Shaping a minibinder against coronamic acid synthetase

A tyrosine on a strand of coronamic acid synthetase offers a binder both an aromatic face and a hydroxyl group. Around it lie loops bearing greasy side chains, with arginines and glutamates further out. Our binder for this site has 79 residues. Every structure and binding effect here comes from computation, and none has been measured.

Target sequence: MTEQVFRSIDHVAYATRDAARAAAFYEALGFEKIVDAQPIEAFGVHITKLRSPVGEIVELVEPFRDNSVVSRLLLDVEACLYHVAFRVDDMTLAGQALRAQGALTITEPMDIPYPATPAHRTMKASHMYHPSIGLFEITG

Starting binder: GVLTLSDIFDDDVFDDEDLDPETIYKKFRERFEEFFKRVLKEHPGLSEATREEVYNLYESFALNFFFDRFGIDPDELLN

The two are predicted to dock like this:
């Protein structure tokens, strides 16, 4: 076992030019919107989150400006898979363990300004990269 | 410690309210390129394709932190 125990996959994120249309698609599959187009100024995006009936989360990342963190991904497509986010107990220890395995920290852990609701808790996020899997996120 | 994008903005020049947007952006670009050279020094085994992907990821987040802090759209400066 590594010194850090991965708790779960927190969410799968998609980049999309039209989060409202993508959200409607997931709602038709039985997902329920739990965060609705929350602006994240540091990333230039609105974030929408939906939860499946069994609790799995899909995140829709929609640019609100031409040079957002996902705008390059969307140059030639309407939507694409962006990253997987792993839930961890301790952001610092998880980051250290992942870097010891060859990961790079893209962004240090930072608070994401989600509203705290019964459906969704605020938490820190850190974007990371590993050559074996590309971009991913840890959150906790 | 850990190399982080916040290090790019750790310079008194970014606190000078009298500087024009183009000068601030130029300094940001210089600091970003210096930062990325240090990333490569710490990760010398990255393939060329991986270096390009990582550069683009760091750059994308750094530009957005720059925009968020200063309200300056880099694309408008280059026009």
């Amino acid at each position: 076992m590594t010194e850090q125990v991965f708790r779960s996959i927190d969410h799968v994120a998609y980049a999309t030019r039209d989060a409202a249309r993508a959200a409607a698609f997931y709602e038709a599959l039985g997902f329920e919107k739990i965060v609705d187009a929350q602006p994240i100024e540091a990333f230039g995006v609105h974030i929408t989150k939906l939860r499946s009936p069994v609790g799995e989360i899909v995140e829709l990342v929609e640019p609100f400006r031409d040079n957002s963190v996902v705008s390059r991904l969307l140059l030639d497509v309407e939507a694409c898979l962006y990253h997987v986010a792993f839930r961890v107990d301790d952001m610092t220890l998880a980051g250290q363990a992942l870097r010891a395995q060859g990961a790079l920290t893209i962004t240090e852990p930072m608070d994401i300004p989600y509203p705290a609701t019964p459906a969704h808790r605020t938490m820190k996020a850190s974007h990371m990269y590993h050559p074996s899997i590309g971009l991913f996120e840890i959150t906790g | 410690g850990v190399l982080t994008l916040s290090d790019i903005f750790d310079d008194d020049v970014f606190d000078d309210e009298d500087l024009d947007p183009e000068t601030i952006y130029k300094k940001f670009r210089e600091r970003f390129e210096e930062f990325f050279k240090r990333v490569l020094k710490e990760h010398p085994g990255l393939s060329e394709a991986t270096r390009e992907e990582v550069y683009n990821l760091y750059e994308s987040f750094a530009l957005n932190f720059f925009f968020d802090r200063f309200g300056i759209d880099p694309d408008e400066l280059l026009n």

The binder's third helix supplies most of the starting interface, running from target Tyr129 past Ile106 to Phe43 and Arg65. Substitutions and numbered positions always belong to the binder. Each mutant is built on, and compared with, the working design, meaning the best so far.

What does p.Glu53Gln/p.Asn56Arg/p.Phe61Met do? Predicted affinity is far lower. Binder Gln53 keeps its hydrogen bond to target Tyr129, but Arg56 loses the one asparagine made to target Arg72 and brings like charges together. Binder Met61 reaches the same neighbors as phenylalanine, target Phe43, Val69, Ile106, Thr107 and His127, though a flexible chain may fill that space less well than a ring.

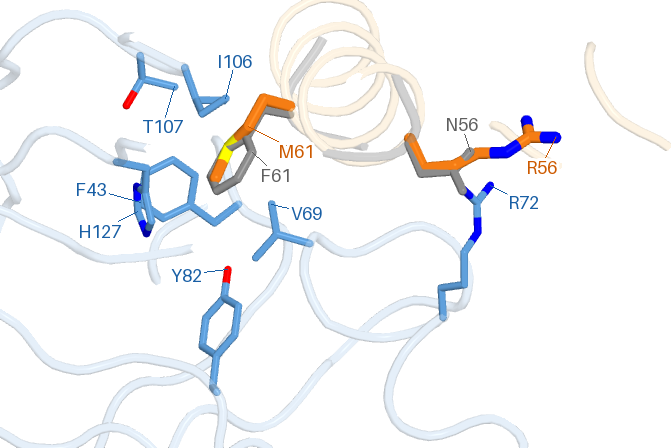
Binder p.Phe61Met and p.Asn56Arg are shown with target Phe43, Ile106, His127 and Arg72, with old side chains gray, new ones orange and target residues blue. Each close-up shows one of several predicted models, with close polar atoms joined by dashes; a bond that most other predictions lack is treated as absent in the text.

How does p.Leu5Ala/p.His43Phe/p.Phe65Tyr fare? It is predicted to bind much worse. Binder Phe65 lay against target Ala42, Phe43, Thr107 and Met110, whereas tyrosine only grazes Thr107, perhaps because its hydroxyl fits poorly there. Binder Ala5 loses a faint contact, and position 43 still meets target Leu104.

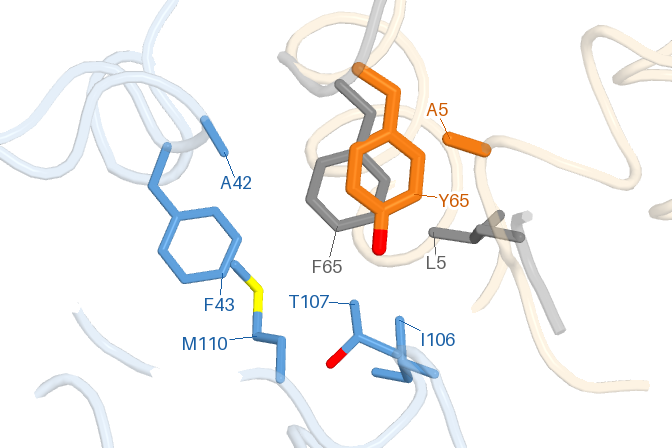
Binder p.Phe65Tyr and p.Leu5Ala appear with target Ala42, Phe43, Thr107 and Met110.

What about p.Val2Ile/p.Glu53Lys/p.Val54Ile? Predicted affinity is about the same, and the working design stays. Binder Ile2 adds target Thr105 to its contact with Arg99. Binder Lys53 and Ile54 both rest on target Tyr129, but lysine drops the hydrogen bond, which thus appears dispensable here.

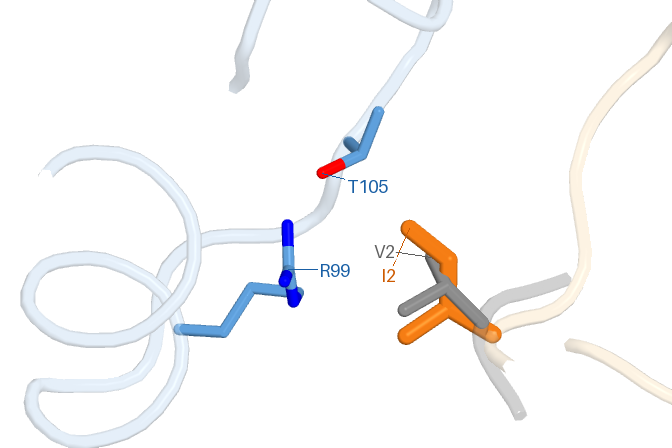
Binder p.Val2Ile is drawn with target Arg99 and Thr105.

What follows from p.Leu46Met/p.Asn64Lys/p.Asp68Lys? It is predicted to diminish binding sharply, and the binder adopts a different pose. Binder Asn64 had nestled among target Phe43, Ser68 and Val69, hydrogen bonding to Arg65 and the Asn67 backbone. Lysine keeps none of this, plausibly being too long and too positive. Binder Lys68 leaves target Glu41 and Ala42, while Met46 finds target Tyr129.

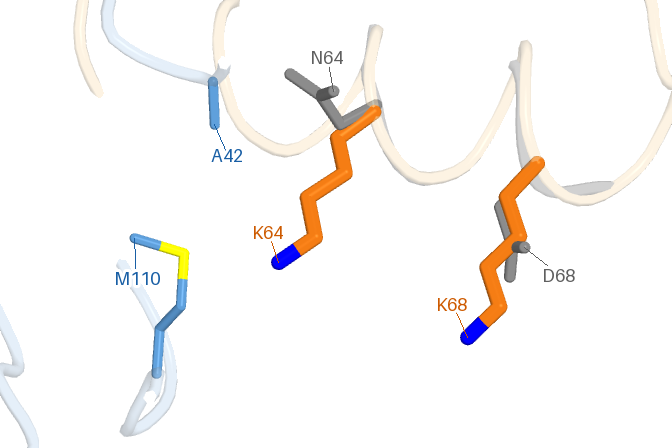
Binder p.Asn64Lys and p.Asp68Lys are shown near target Ala42 and Met110, with the old binder laid onto the new pose.

Where does p.Glu53Gln/p.Leu57Ala/p.Asp68Gly take us? Predicted affinity is lower. Binder Leu57 covered target Tyr129 and Leu135, and alanine probably leaves that greasy patch underfilled. Binder Gly68 also gives up target Glu41 and Ala42, so the cost may be shared. Binder Gln53 preserves its hydrogen bond.

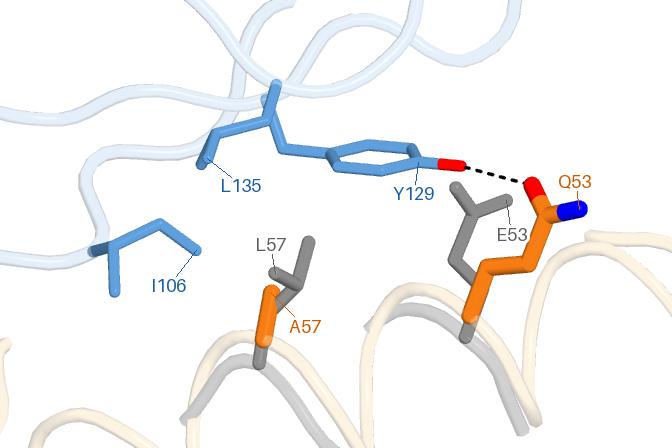
Binder p.Leu57Ala and p.Glu53Gln appear with target Ile106, Tyr129 and Leu135.

And p.Val2Ile/p.Glu53Gln/p.Phe67Leu? Predicted binding is essentially unchanged. Binder Ile2, Gln53 and Leu67 retain their target partners, Arg99, Tyr129 and Arg65 respectively. This suggests that Gln53 was not behind the earlier losses and that position 67 needs no ring.

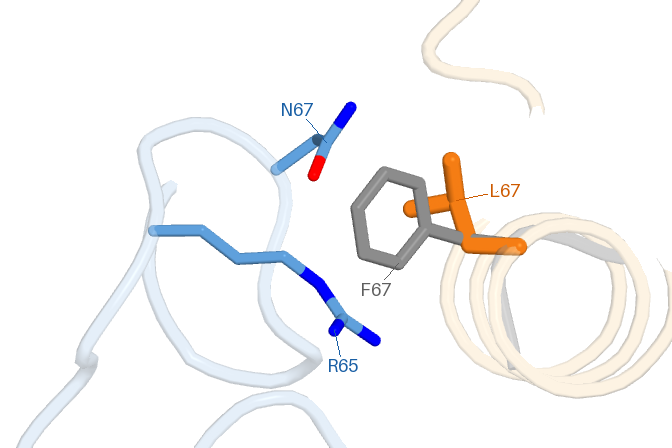
Binder p.Phe67Leu is drawn with target Arg65 and Asn67.

What happens with p.Val2Ile/p.Leu5Val/p.Thr50Gln/p.Tyr58Leu? It is predicted to boost binding, and all four substitutions enter the working design. Binder Val5 settles against target Ile106, where leucine only brushed, and their backbones form a hydrogen bond. Binder Leu58 keeps Ile106 but surrenders tyrosine's contacts with target Leu104 and Thr105, including a hydrogen bond, while binder Ile2 and Thr4 reach Thr105. Binder Gln50 moves from target Tyr129 to bond with the Pro131 backbone. The smaller residues may let the binder's N-terminal segment lie closer, though no substitution can be credited alone.

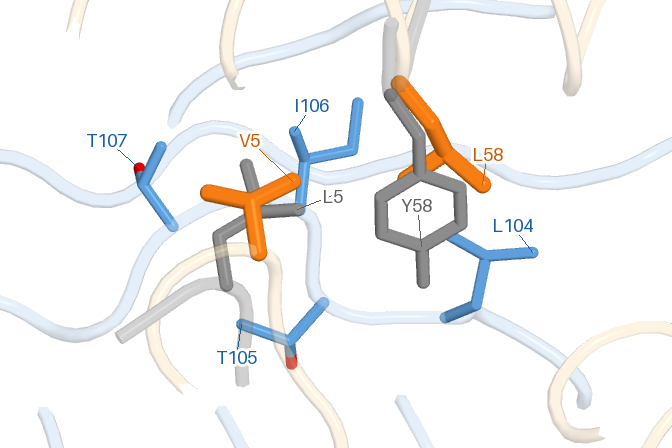
Binder p.Tyr58Leu and p.Leu5Val are shown with target Leu104, Thr105, Ile106 and Thr107.

How does p.Leu3Trp/p.Leu46His/p.Val54Ala compare? Predicted affinity is much lower. Binder Trp3 adds bulk but still only skims target Thr105. Binder His46 stays by target Pro131 and gains a hydrogen bond to Tyr129, while Ala54 loses target Leu104. Thinner hydrophobic packing may contribute, but the contacts hardly explain so large a drop.

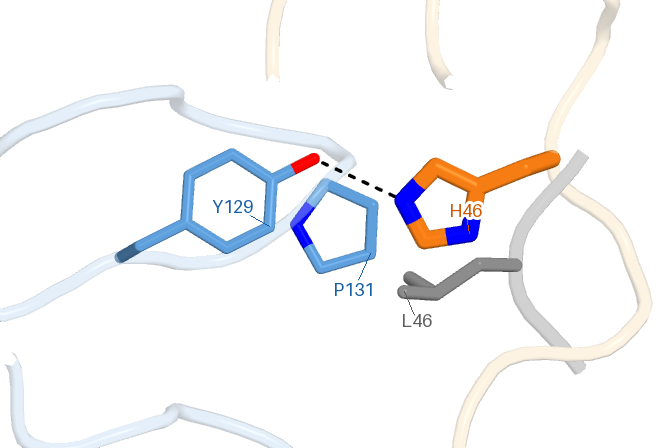
Binder p.Leu46His appears with target Tyr129 and Pro131.

What comes of p.Asp7Thr/p.Glu17Ser/p.Ser60Asp? This mutant is predicted to bind better and becomes the working design. Binder Ser60 scarcely reached target Val69, whereas Asp60 forms a salt bridge with target Arg72. That charge pairing is the likeliest cause, although positions 7 and 17, which have no lasting target contact, could help indirectly by shedding negative charge.

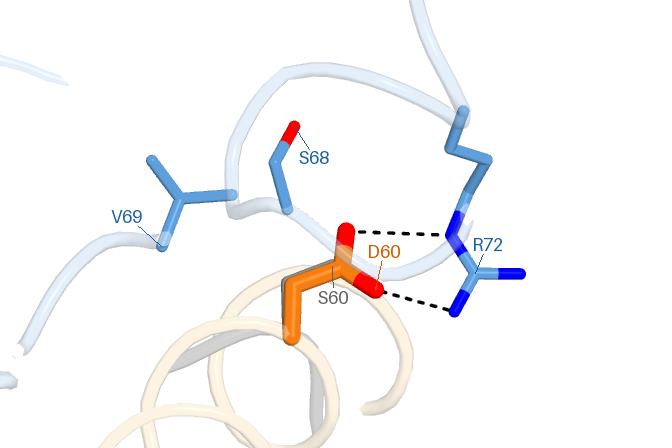
Binder p.Ser60Asp is drawn with target Ser68, Val69 and Arg72.

What is the effect of p.Thr4Ser/p.Asp16Glu/p.Phe65Met? Predicted affinity holds level, so the working design stays. Binder Ser4 gains a hydrogen bond to target Glu108, and Glu16 remains off the interface. Binder Met65 loses most of phenylalanine's contacts, only brushing target Ala42 and Thr107. Either that ring is less essential than the tyrosine mutant suggested, or gains near the N terminus compensate.

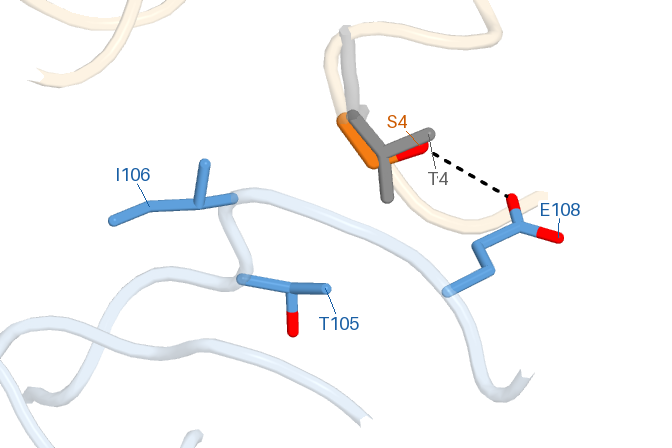
Binder p.Thr4Ser is shown with target Thr105, Ile106 and Glu108.

What of p.Ile2Val/p.Thr4Ser/p.Gln50Thr? Predicted binding hardly moves. Binder Val2 adds target Glu108 as Ser4 loosens its hold, and Thr50 trades the hydrogen bond to target Pro131 for contact with Tyr129. Since positions 2 and 50 are back to their starting residues, the earlier gain probably owes more to Val5, Leu58 or both.

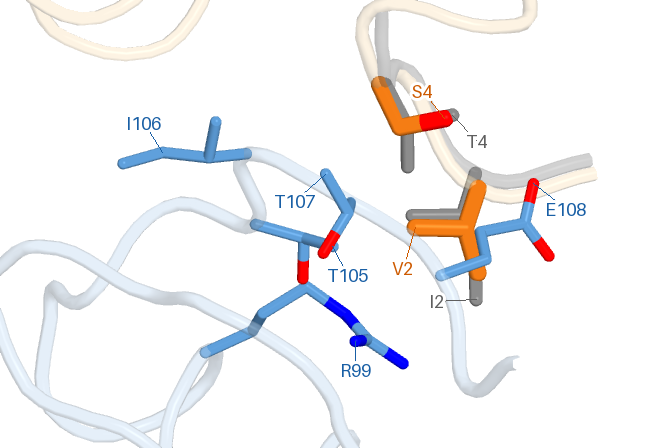
Binder p.Ile2Val and p.Thr4Ser appear with target Arg99, Thr105 and Glu108.

How does p.Ile2Phe/p.Leu46Trp/p.Leu58Lys/p.Asp68Glu turn out? It is predicted to bind worse. Binder Lys58 largely lets go of target Ile106, whose hydrophobic surface probably suits leucine better than a charge. Binder Phe2 loses target Thr105, and Glu68 keeps aspartate's partners. Binder Trp46 spreads over target Leu104, Tyr129 and Pro131, but binder His43 and Val54 lose Leu104.

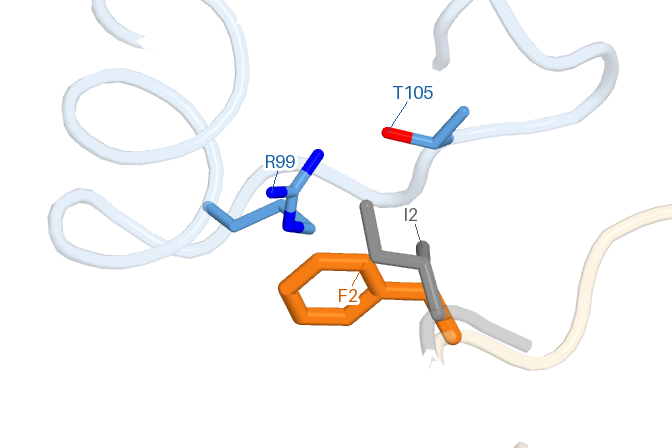
Binder p.Ile2Phe is drawn with target Arg99 and Thr105.

What do we get from p.Val54Met/p.Phe61Gly/p.Phe67Glu? Predicted affinity is far lower. Binder Met54 keeps target Leu104 and Tyr129, and Glu67 gains a salt bridge to target Arg65. Binder Gly61, however, vacates the pocket beside target Phe43, Ile106 and His127. An empty pocket and a floppier helix plausibly outweigh the new charge pair.

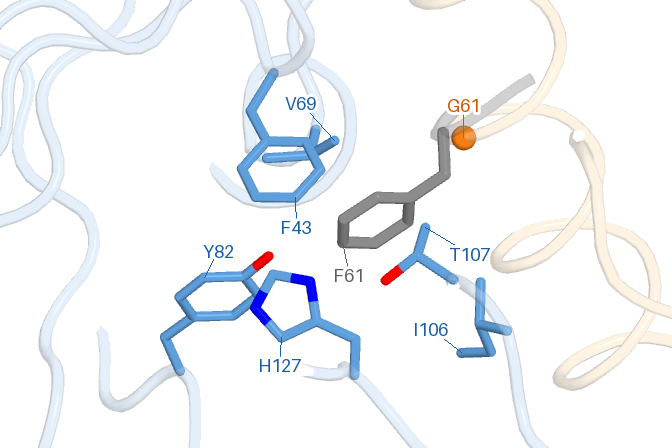
Binder p.Phe61Gly is shown with target Phe43, Val69, Tyr82, Ile106, Thr107 and His127.

What about p.Glu53Lys/p.Phe61Val/p.Leu78Ile? It is predicted to diminish binding. Binder Val61 reaches only target Thr107, and binder Val5 loses its hold on target Ile106. Binder Lys53 slips back from target Tyr129, and Ile78 loses a faint contact with target Asn67. Lys53 was tolerated before, so suspicion falls on the missing ring.

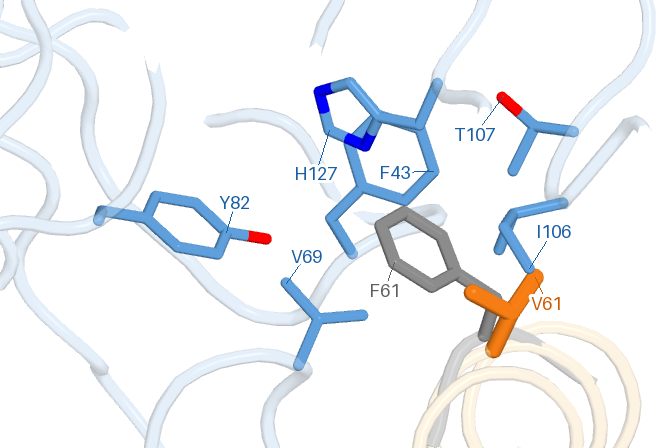
Binder p.Phe61Val appears with target Phe43, Val69, Tyr82, Ile106, Thr107 and His127.

Where does p.Ile2Val/p.Thr4Ser/p.Gln50Glu/p.Glu59Lys leave us? Predicted affinity is much as before. Binder Val2 keeps its partners, Ser4 touches the target more lightly, and Glu50 rests on target Pro131 without the hydrogen bond. Binder Lys59 abandons glutamate's salt bridge to target Arg72, perhaps affordable because binder Asp60 remains.

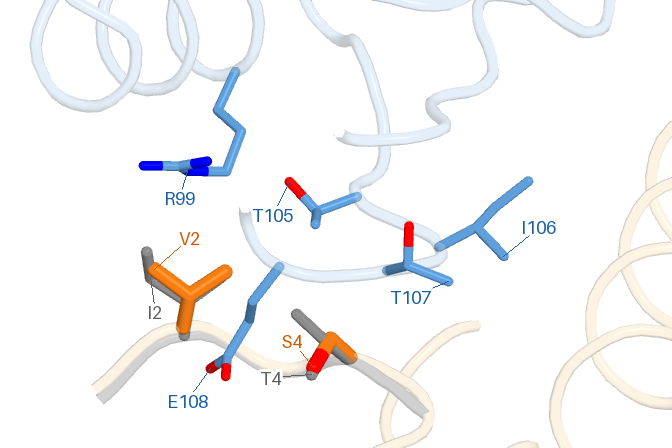
Binder p.Thr4Ser and p.Ile2Val are drawn with target Arg99, Thr105 and Glu108.

What does p.Ser6Asp/p.His43Phe/p.Leu58Val/p.Asn64Phe bring? It is predicted to bind far worse. Binder Phe64 touches more of the target but forfeits asparagine's hydrogen bonds to target Arg65 and Asn67. Binder Asp6 approaches the like charge of target Glu108. Binder Phe43 spreads from target Leu104 to Gly102, Ala103 and Pro131, and Val58 keeps target Ile106. Broader contact apparently cannot offset poorly matched polar groups.

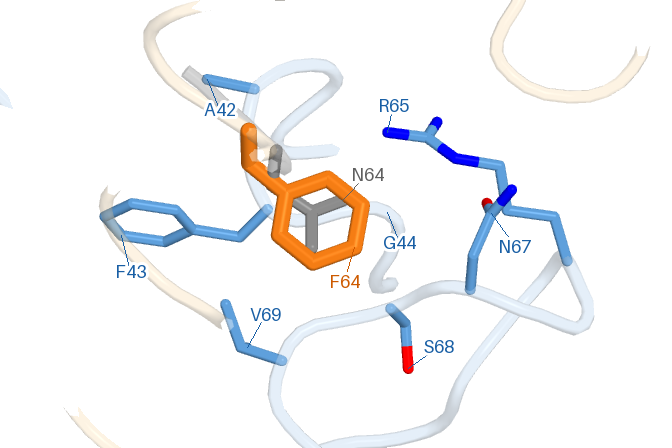
Binder p.Asn64Phe is shown with target Phe43, Arg65, Asn67, Ser68 and Val69.

How does p.Ile2Met/p.Gln50Asn/p.Phe67Met do? Predicted binding stays comparable. Binder Met2 keeps target Arg99 and Thr105, Asn50 bonds to target Tyr129 instead of Pro131, and Met67 lies closer against target Arg65 and Asn67. These peripheral positions seem to accept several solutions.

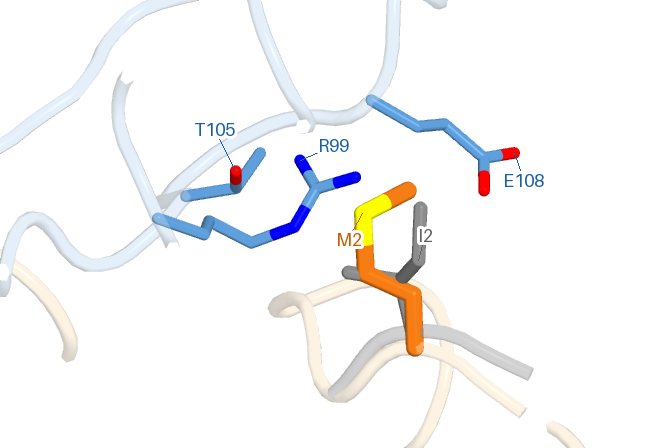
Binder p.Ile2Met appears with target Arg99, Thr105 and Glu108.

And p.Thr4Ser/p.Arg31Ala/p.Asn56Asp? There is no clear change in predicted affinity. Binder Ser4 hydrogen bonds to target Glu108 but loses Thr105, and position 31 stays off the interface. Binder Asp56 adds a salt bridge to target Arg72, which may gain little from another acid with binder Glu59 and Asp60 already nearby.

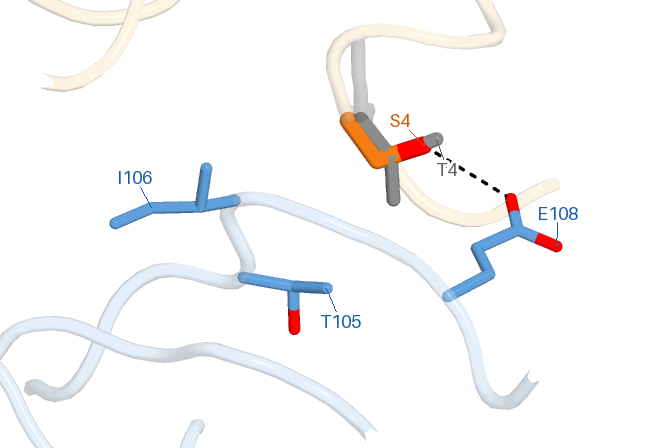
Binder p.Thr4Ser is drawn with target Thr105, Ile106 and Glu108.

The best design overall therefore carries p.Val2Ile/p.Leu5Val/p.Asp7Thr/p.Glu17Ser/p.Thr50Gln/p.Tyr58Leu/p.Ser60Asp. It is predicted to bind better than the starting binder, and its interface is modelled with confidence.

Final binder: GILTVSTIFDDDVFDDSDLDPETIYKKFRERFEEFFKRVLKEHPGLSEAQREEVYNLLEDFALNFFFDRFGIDPDELLN

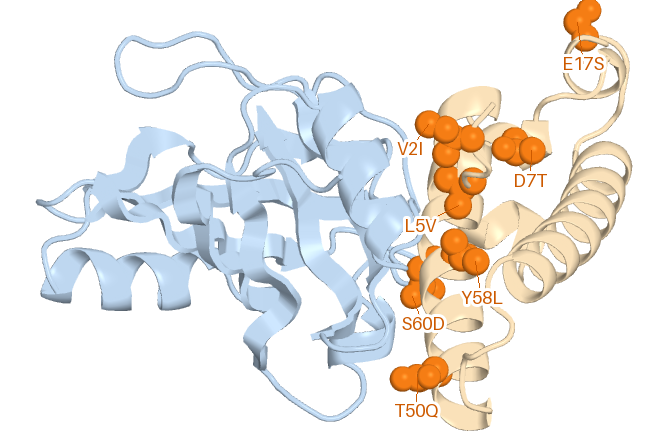
The final complex has the target in pale blue, the binder in pale orange and side chains that differ from the start as orange spheres.

So what does this target want? Although substitutions always came in groups, the predictions favor a hydrophobic stripe along the binder's third helix. Phe61 fills the pocket lined by target Phe43, Val69, Ile106, Thr107 and His127. Binder Val54, Leu57 and Leu58 cover target Leu104, Ile106, Tyr129 and Leu135, with binder Val5 pairing its backbone with Ile106. Position 65 takes phenylalanine or methionine.

Beside that stripe, the predictions favor a compact hydrogen-bonding asparagine at position 64 and an acid at position 60 facing target Arg72. Positions 2, 4, 50, 53 and 67 allow some variety. They disfavor replacing Phe61, shrinking positions 54 or 57 to alanine, and putting lysine at 58, lysine or phenylalanine at 64, or tyrosine at 65. Like charges also look best avoided, particularly arginine at position 56 beside target Arg72 and aspartate at position 6 beside target Glu108.